# Minibinder design against a DUF2283 protein

A loop tyrosine, gripped by both helices of the starting minibinder, was the landmark of this site on a DUF2283 domain-containing protein from Methanobacterium. Nearby strands mixed hydrophobic side chains with acidic ones.

Target sequence: MDKTFKMDKDYDVQNDVLYLRIKDDYKYKESIEIEDNIIVDLDVNYRPVALEIVEATSILDVSKFSLKKLIKWDMYIKIDEDSIRINASFIVPVRHRKVEKPITAKTMNDINLPNMQTHYDLATA

Starting binder: RRRRRKRERILRLRNRFRFRLRRFRRRLEDDDEDDDEVEEQLEPFEAFFEKRFRRKARRILDDD

This is the structural model for those sequences.
């Protein structure tokens, strides 16, 4: 049965980098680029354990203010024979409203990562 | 003028790498990894991000 990993957020306002990592301890193995601005860290079992998005306001189409106040991040990463896919939905405040936005990213599974699917959401404070 | 903008862009890339490395080292400390486990994780981490930095910096220098 798939476990949903809780993630901690770290938004670097100065450099516009959104960083999410699982709360669990892990042993890092390698990183991969899904897209030029989206990097995933993998543990020794090739499970995704961290996500880095550079130029995050541009990639996610939100302001720095909204990202500092990130409310929710639900993410699903699927690795199959052909591809590595990230599908996420996140919620940020915009003025007096909560806005939900989707984000997807995909690359080829050129390095033959084992098939898996894993769910992640933002840890509650 | 153009060279100064390129140097500023490269400095920002270096700062992003520096901050990412600092977070990674802090995680290793928080996870109470011994020295051998630190090296096993740090070496491939640094290799990936140095390679990425060189590629992106080269792209900036070749821009225009």
């Amino acid at each position: 049965m798939d476990k949903t990993f809780k993630m901690d957020k770290d938004y670097d306002v100065q450099n516009d980098v959104l960083y999410l990592r699982i709360k669990d301890d892990y042993k890092y193995k390698e990183s991969i680029e899904i897209e030029d601005n989206i990097i995933v860290d993998l543990d020794v079992n090739y499970r995704p354990v961290a996500l880095e998005i550079v130029e995050a306001t541009s990639i996610l189409d939100v302001s720095k203010f909204s990202l500092k106040k990130l409310i929710k991040w639900d993410m699903y990463i699927k690795i199959d024979e052909d591809s590595i896919r990230i599908n996420a939905s996140f919620i940020v405040p915009v003025r007096h409203r909560k806005v939900e936005k989707p984000i997807t990213a995909k690359t080829m599974n050129d390095i033959n990562l084992p098939n898996m699917q894993t769910h992640y959401d933002l840890a509650t404070a | 003028r153009r060279r100064r903008r390129k140097r500023e862009r490269i400095l920002r890339l270096r700062n992003r790498f520096r901050f990412r490395l600092r977070r990674f080292r802090r995680r290793l400390e928080d996870d109470d990894e011994d020295d051998d486990e630190v090296e096993e994780q740090l070496e491939p981490f640094e290799a990936f991000f140095e390679k990425r930095f060189r590629r992106k910096a080269r792209r900036i220098l070749d821009d225009d």

Binder helix 1 ran past the target's Asn15, Tyr19 and Tyr26, while helix 2 reached from target Tyr28, the landmark, to Ile39 and Asp36. Every structure and outcome here was computed, and none was tested in the laboratory. Each step made substitutions in the baseline, the best binder up to that point.

## The Tyr28 loop and neighbouring strands

Step 1 changed Glu33 to Ala, Gln41 to Asn and Phe48 to Tyr, and was predicted to bind far worse. In helix 2, Gln41 had hydrogen-bonded to the backbone of target Tyr28, and Phe48 had rested on target Ser31, Ile32 and Ile39. A shorter amide or an added hydroxyl may have fitted poorly, but the variant could not be placed reliably.

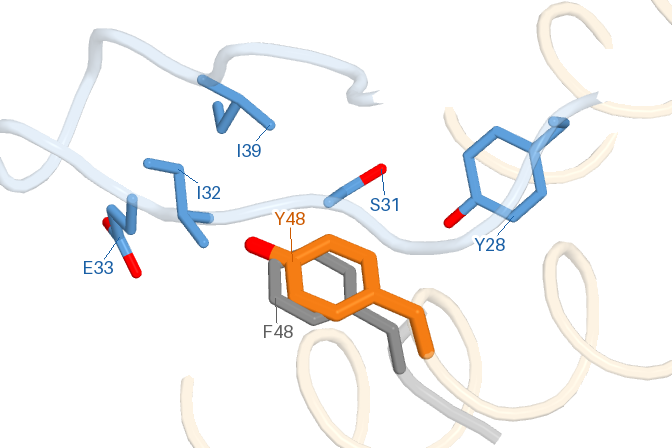
Phe48 to Tyr, with the old side chain gray, the new one orange, and target residues including Ser31, Ile32 and Ile39 blue. The close-ups each come from a single predicted structure, whose polar contacts are dashed; only those that persist from model to model count as bonds in the text.

Phe24 to Leu, Gln41 to Glu and Pro44 to Ala, in step 2, also gave far worse predicted binding. All three original residues had touched target Tyr28, so the cradle around that ring was probably disturbed. No dependable complex emerged.

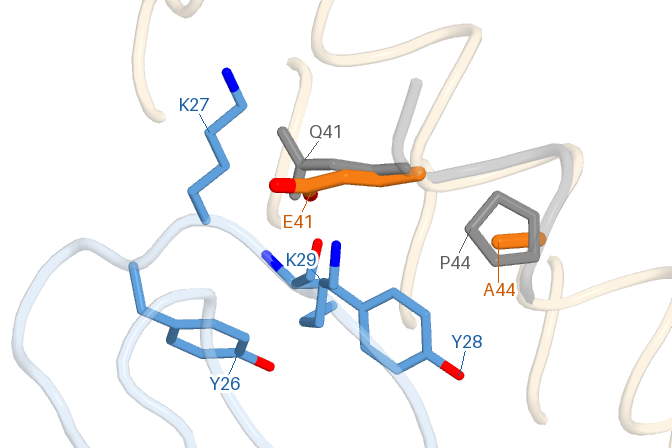
Gln41 to Glu and Pro44 to Ala, overlaid on the baseline pose near target Lys27 and Tyr28.

Step 3 changed Arg20 to Met, Asp31 to Gln and Glu33 to Leu, and was predicted to bind better. In helix 1, Met20 gave up salt bridges to target Asp41 and Glu52 but lay against Tyr19 and Glu52. Gln31 stayed beside target Asp25 without the former like charge, while Leu33, in the binder's loop, made no lasting contact. Hydrophobic packing and reduced repulsion may both have helped. All three substitutions entered the baseline.

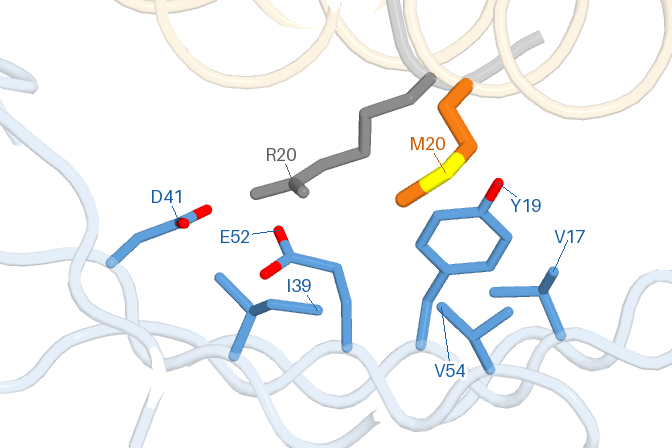
Arg20 to Met beside target Tyr19, Asp41 and Glu52.

## The acidic edges and aromatic centre

With Phe19 to Gln, Phe24 to Val and Lys56 to Arg, step 4 was predicted to bind far worse. Its placement was uncertain. The phenylalanines had covered target Asn15 and Tyr28, and their loss seemed a likelier cause than swapping one positive residue for another beside target Asp36.

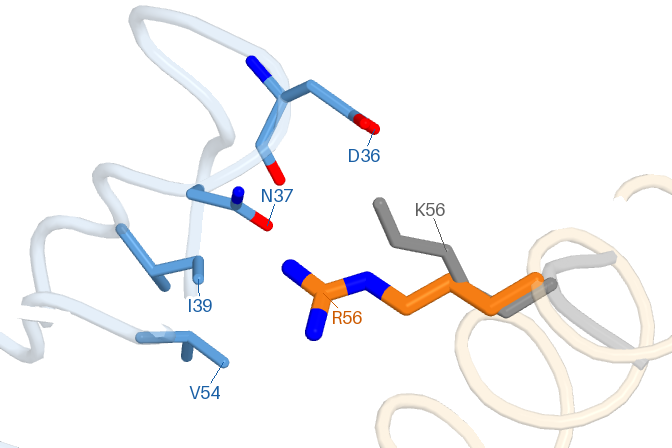
Lys56 to Arg, overlaid on the baseline pose near target Asp36 and Asn37.

Step 5 combined Arg16 to Gln, Arg23 to Tyr and Arg52 to Lys, and predicted binding was far worse. These arginines had formed salt bridges across the site: Arg16 with target Glu55, Arg23 with target Asp10, and Arg52 with target Glu33 and Asp36. Lost charge and reach may explain why no convincing complex formed.

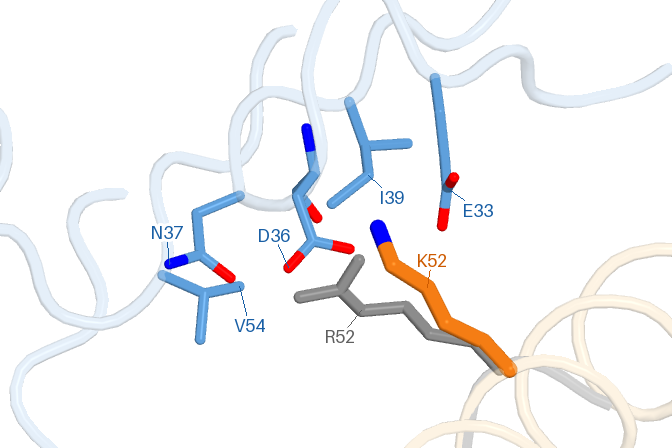
Arg52 to Lys, overlaid on the baseline pose near target Glu33, Asp36 and Asn37.

Arg16 to Asn, Phe24 to Trp and Gln41 to Met made up step 6, which was predicted to bind far worse. The short Asn16 only grazed target Asn15 and lost the bridge to target Glu55. Trp24 still met target Tyr28, but Met41 lacked the hydrogen bond to that residue's backbone, suggesting that polar anchors mattered.

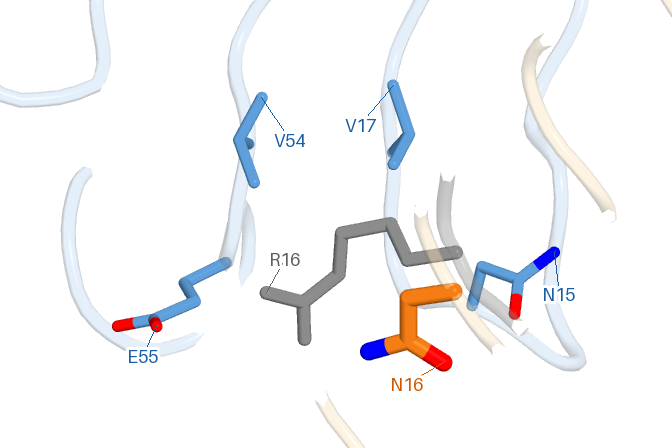
Arg16 to Asn beside target Asn15, Val17, Val54 and Glu55.

Step 7 introduced Pro44 to His, Phe49 to His and Arg52 to Tyr, and was predicted to bind far worse. The histidines added hydrogen bonds to the target's Lys29 backbone and Glu52, respectively. Tyr52 lay against target Glu33 and Ile39 without arginine's salt bridges or hydrogen bonds, a loss that may have outweighed those additions.

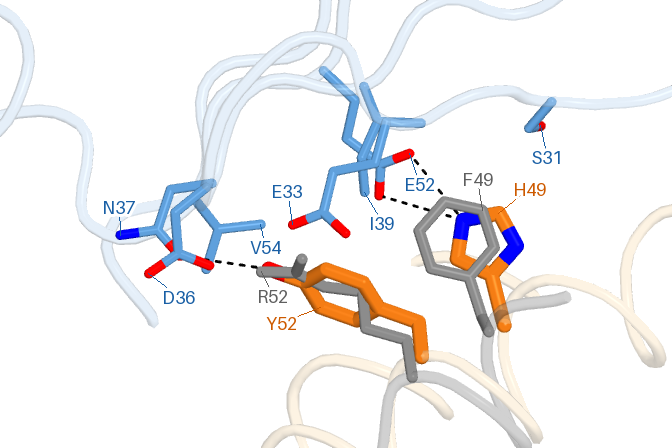
Arg52 to Tyr and Phe49 to His near target Glu33, Ile39 and Glu52.

After Phe24 to Ile, Phe48 to Tyr and Arg52 to Asn in step 8, modelled binding was far worse. The binder had no trustworthy placement. Packing on target Tyr28 and Ile32 and charge pairing with target Glu33 were all at stake, so the causes could not be separated.

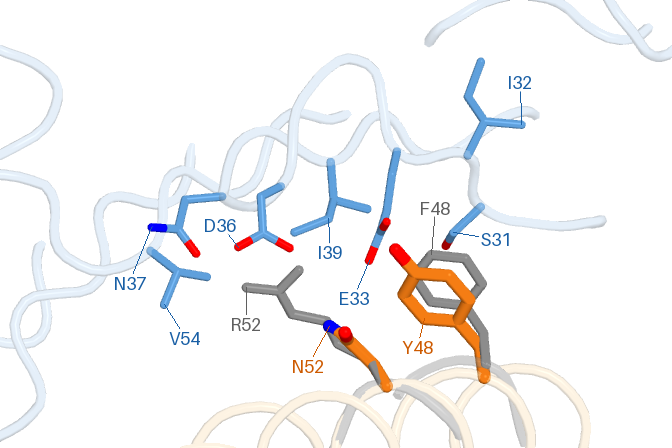
Arg52 to Asn and Phe48 to Tyr, overlaid on the baseline pose near target Ile32, Glu33 and Ile39.

Step 9, Glu40 to Met, Phe48 to Ile and Arg55 to Gln, was predicted to bind far worse. It removed the charges paired with target Lys27, Glu33 and Asp36, along with the ring over target Ile32 and Ile39. Helix 2 plausibly lost its hold, though the model left the pose unresolved.

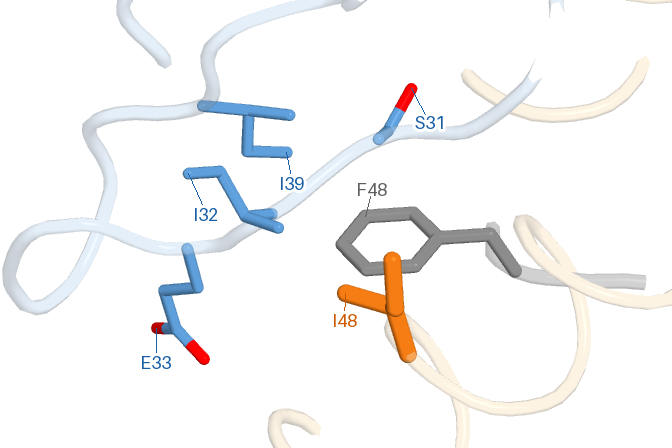
Phe48 to Ile beside target Ser31, Ile32, Glu33 and Ile39.

## Around target Tyr19 and Tyr26

Step 10 changed Phe24 to Tyr, Arg27 to Asn and Phe45 to Leu, and was predicted to bind far worse. Tyr24 left target Tyr28 to hydrogen-bond with target Asp41 and Glu52. Asn27 bonded to target Tyr19 instead of Tyr26, while Leu45 stayed on target Tyr28. The new bonds apparently did not repay the reduced hold on the loop.

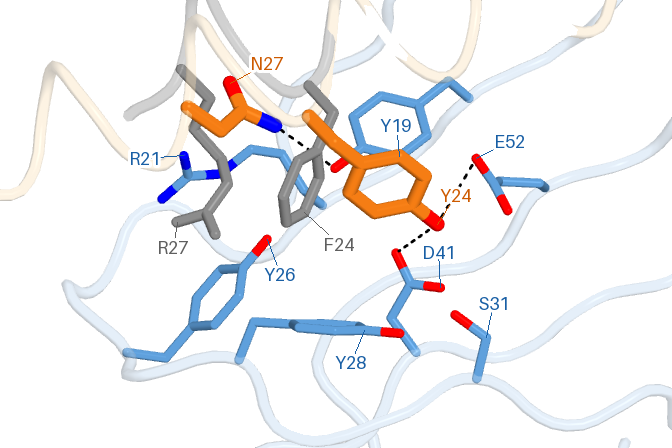
Phe24 to Tyr and Arg27 to Asn among target Tyr19, Tyr26, Tyr28, Asp41 and Glu52.

Arg23 to Lys, Glu40 to Gln and Phe48 to Val left step 11 with far worse predicted binding and no reliable pose. Arg23 had lain on target Tyr19 while pairing with target Asp10. Lysine kept the charge but lacked the flat guanidinium group, Gln40 could not form the salt bridge to target Lys27, and Val48 offered less surface. Any of these could have contributed.

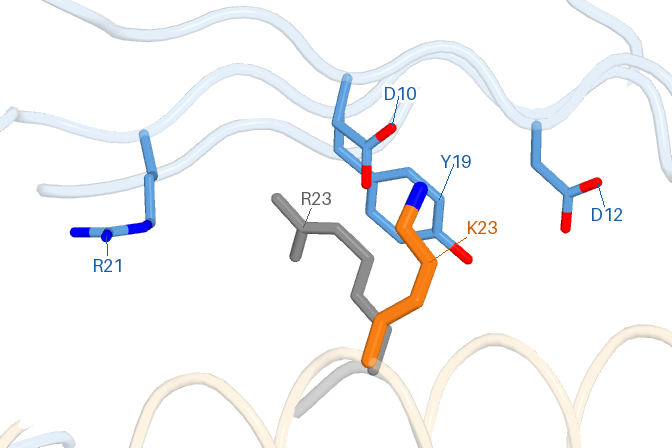
Arg23 to Lys, overlaid on the baseline pose near target Asp10, Asp12 and Tyr19.

Step 12 joined binder Asn15 to Asp with two reversions, Met20 to Arg and Gln31 to Asp, and was predicted to bind worse. Position 15 remained marginal. Arg20 recovered its bridges to target Asp41 and Glu52, but Asp31 again faced the like charge of target Asp25, and binder Arg16 lost target Val54 and Glu55. Those costs may have exceeded the gain.

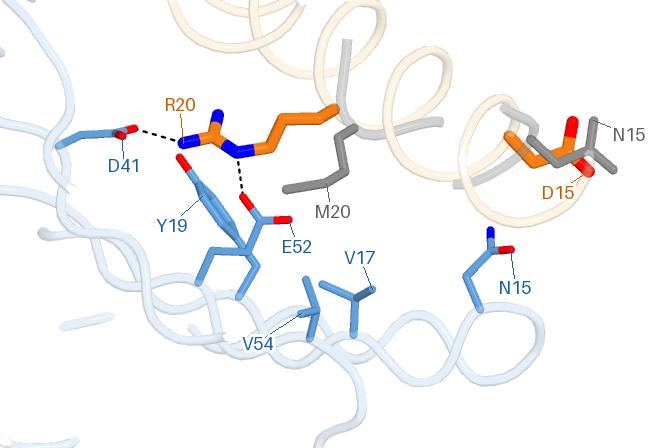
Met20 to Arg and binder Asn15 to Asp near target Asn15, Tyr19, Asp41 and Glu52.

In step 13, Arg27 to Asp, Gln41 to Leu and Lys56 to Arg were together predicted to bind far worse. Arg27 and Gln41 had hydrogen-bonded to the target backbone at Tyr26 and Tyr28. The variant's position was indeterminate, but leucine's side chain could not form such a bond, and aspartate was probably too short.

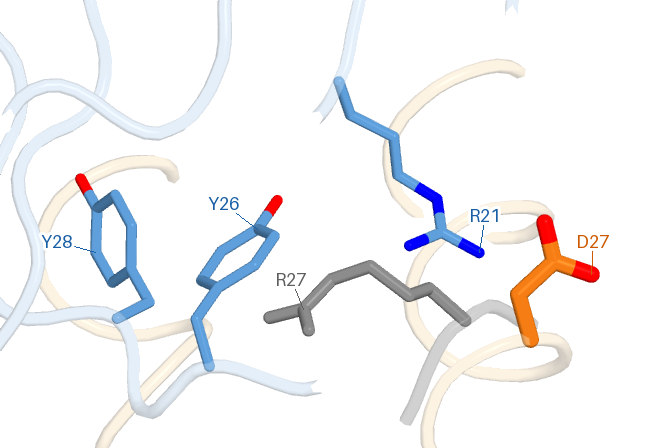
Arg27 to Asp, overlaid on the baseline pose near target Arg21, Tyr26 and Tyr28.

Step 14 changed binder Asn15 to Leu, Phe19 to Leu and Arg55 to Tyr, and computed binding was far worse. The first two positions had touched only target Asn15, whereas Arg55 had paired with target Glu33 and Asp36. Losing that charge was a plausible cause, with no credible complex to confirm it.

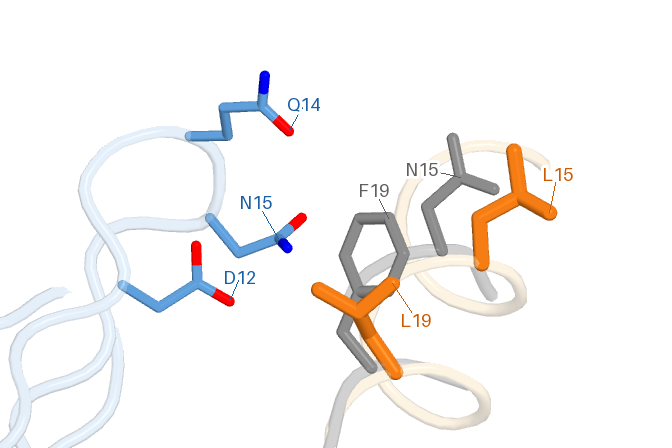
Phe19 to Leu and binder Asn15 to Leu, overlaid on the baseline pose near target Asp12, Gln14 and Asn15.

## The strand surface and its borders

Phe45 to Val, Phe49 to Trp and Arg55 to Lys, step 15, were predicted to bind far worse. Val45 still touched target Tyr28, and Trp49 spread from target Ile39 onto Glu52 and Val54. Lys55, however, held neither target Glu33 nor Asp36, suggesting that positive charge alone was insufficient there.

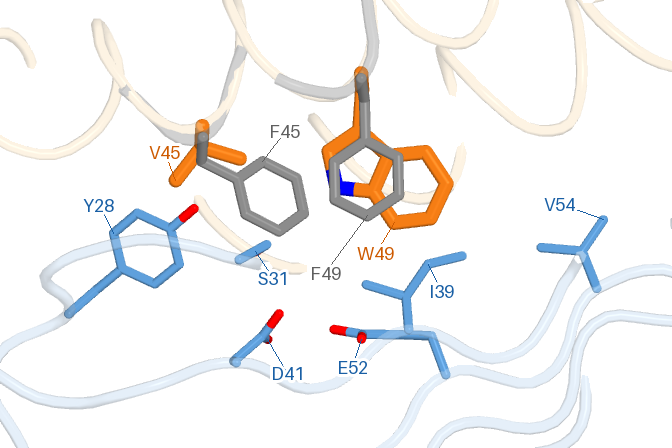
Phe49 to Trp and Phe45 to Val near target Tyr28, Ile39, Glu52 and Val54.

Step 16 combined Phe19 to Ala, Arg27 to Phe and Phe49 to His, and was predicted to bind better. Ala19 only brushed the target. Phe27 lost the hydrogen bonds to target Tyr26 but kept lying against it and target Arg21, where a neutral ring may have suited better than another positive charge. His49 traded contact with target Ile39 for a hydrogen bond to target Glu52, and Met20 gained target Val17 and Val54. No substitution could take sole credit, and His49 had also appeared in the unfavourable step 7. All three were carried forward.

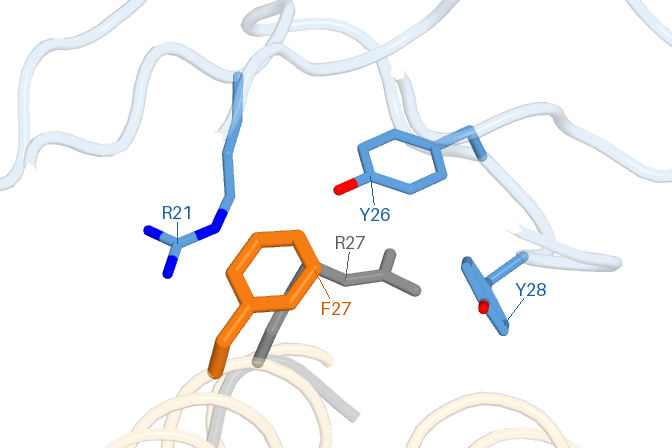
Arg27 to Phe beside target Arg21, Tyr26 and Tyr28.

With Arg16 to Tyr, Phe27 to Leu and Arg55 to His, step 17 was predicted to bind far worse than this new baseline. Tyr16 hydrogen-bonded to target Glu52 but lost the bridge to target Glu55, and His55 let go of target Glu33. Leu27 kept the same partners as phenylalanine, so the lost salt bridges were the more visible suspects.

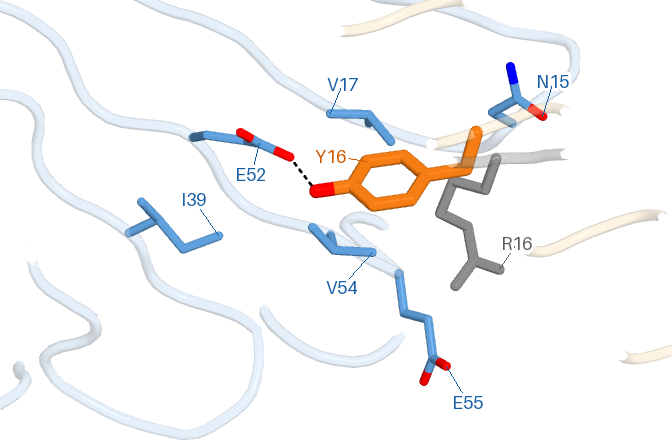
Arg16 to Tyr near target Asn15, Val17, Glu52, Val54 and Glu55.

Step 18 changed binder Asn15 to Glu, Phe48 to His and Arg52 to Asn, giving far worse predicted binding. Glu15 stayed peripheral. His48 moved from target Ser31, Ile32 and Ile39 to Glu30, and Asn52 made no lasting contact, which probably loosened helix 2.

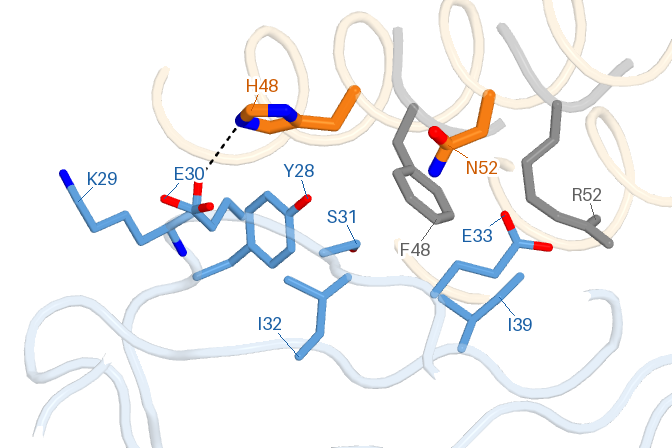
Phe48 to His and Arg52 to Asn near target Glu30, Ile32, Glu33 and Ile39.

Arg9 to Lys, Met20 to Arg and Arg59 to Lys, in step 19, were predicted to bind worse. Positions 9 and 59 had no steady partners before or after, pointing tentatively to position 20. Arg20 regained its salt bridges but left target Val17 and Val54 and approached the like charge of target Arg21. Binder His49 also lost its bond to target Glu52.

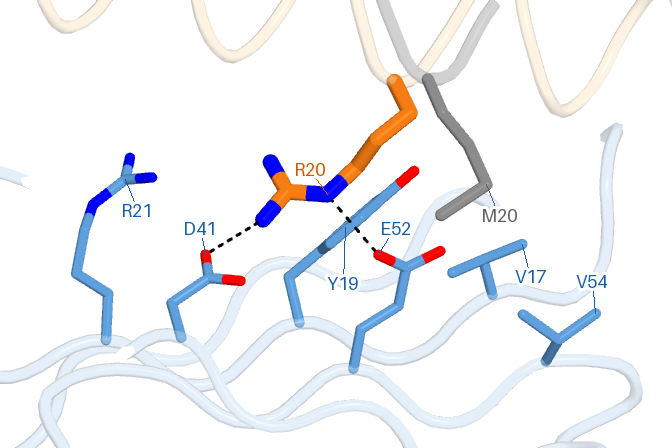
Met20 to Arg among target Val17, Tyr19, Arg21, Asp41, Glu52 and Val54.

## The whole interface

The best design came from step 16 and was predicted to bind far better than the start, with a confidently modelled interface. It carried Ala19, Met20, Phe27, Gln31, Leu33 and His49.

Final binder: RRRRRKRERILRLRNRFRAMLRRFRRFLEDQDLDDDEVEEQLEPFEAFHEKRFRRKARRILDDD

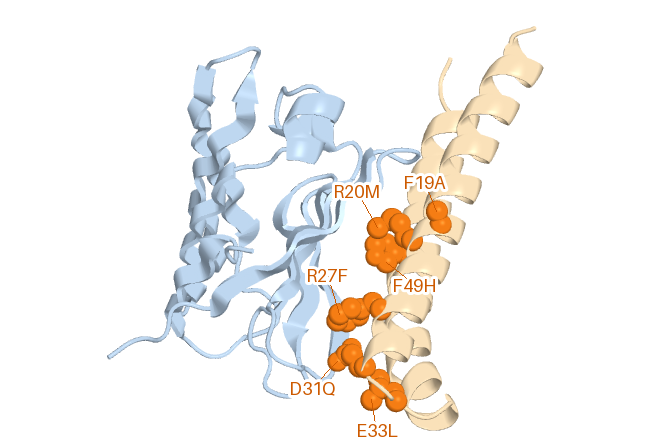
The final complex, with the target pale blue, the binder pale orange and side chains that differ from the start as orange spheres.

Because substitutions always came in groups, the preferences at single positions remained inferences. In helix 1, the predictions favoured methionine at 20 over target Val17, Tyr19 and Val54, phenylalanine at 27 against target Arg21 and Tyr26, and a neutral residue at 31. Around target Tyr28 they favoured keeping binder Phe24, Pro44 and Phe45, with Gln41 bonding to the backbone. Farther along helix 2, Phe48 suited target Ile32 and Ile39, and His49 offered a hydrogen bond to target Glu52.

At the edges, the predictions favoured arginines at binder positions 16, 23, 52 and 55 facing the target's acids, supported by Lys56 at target Asp36 and Glu40 at target Lys27. They argued against replacing those arginines, even with lysine, and against altering Phe24, Gln41 or Phe48. They also disfavoured returning to arginine at 20, despite the salt bridges it offered.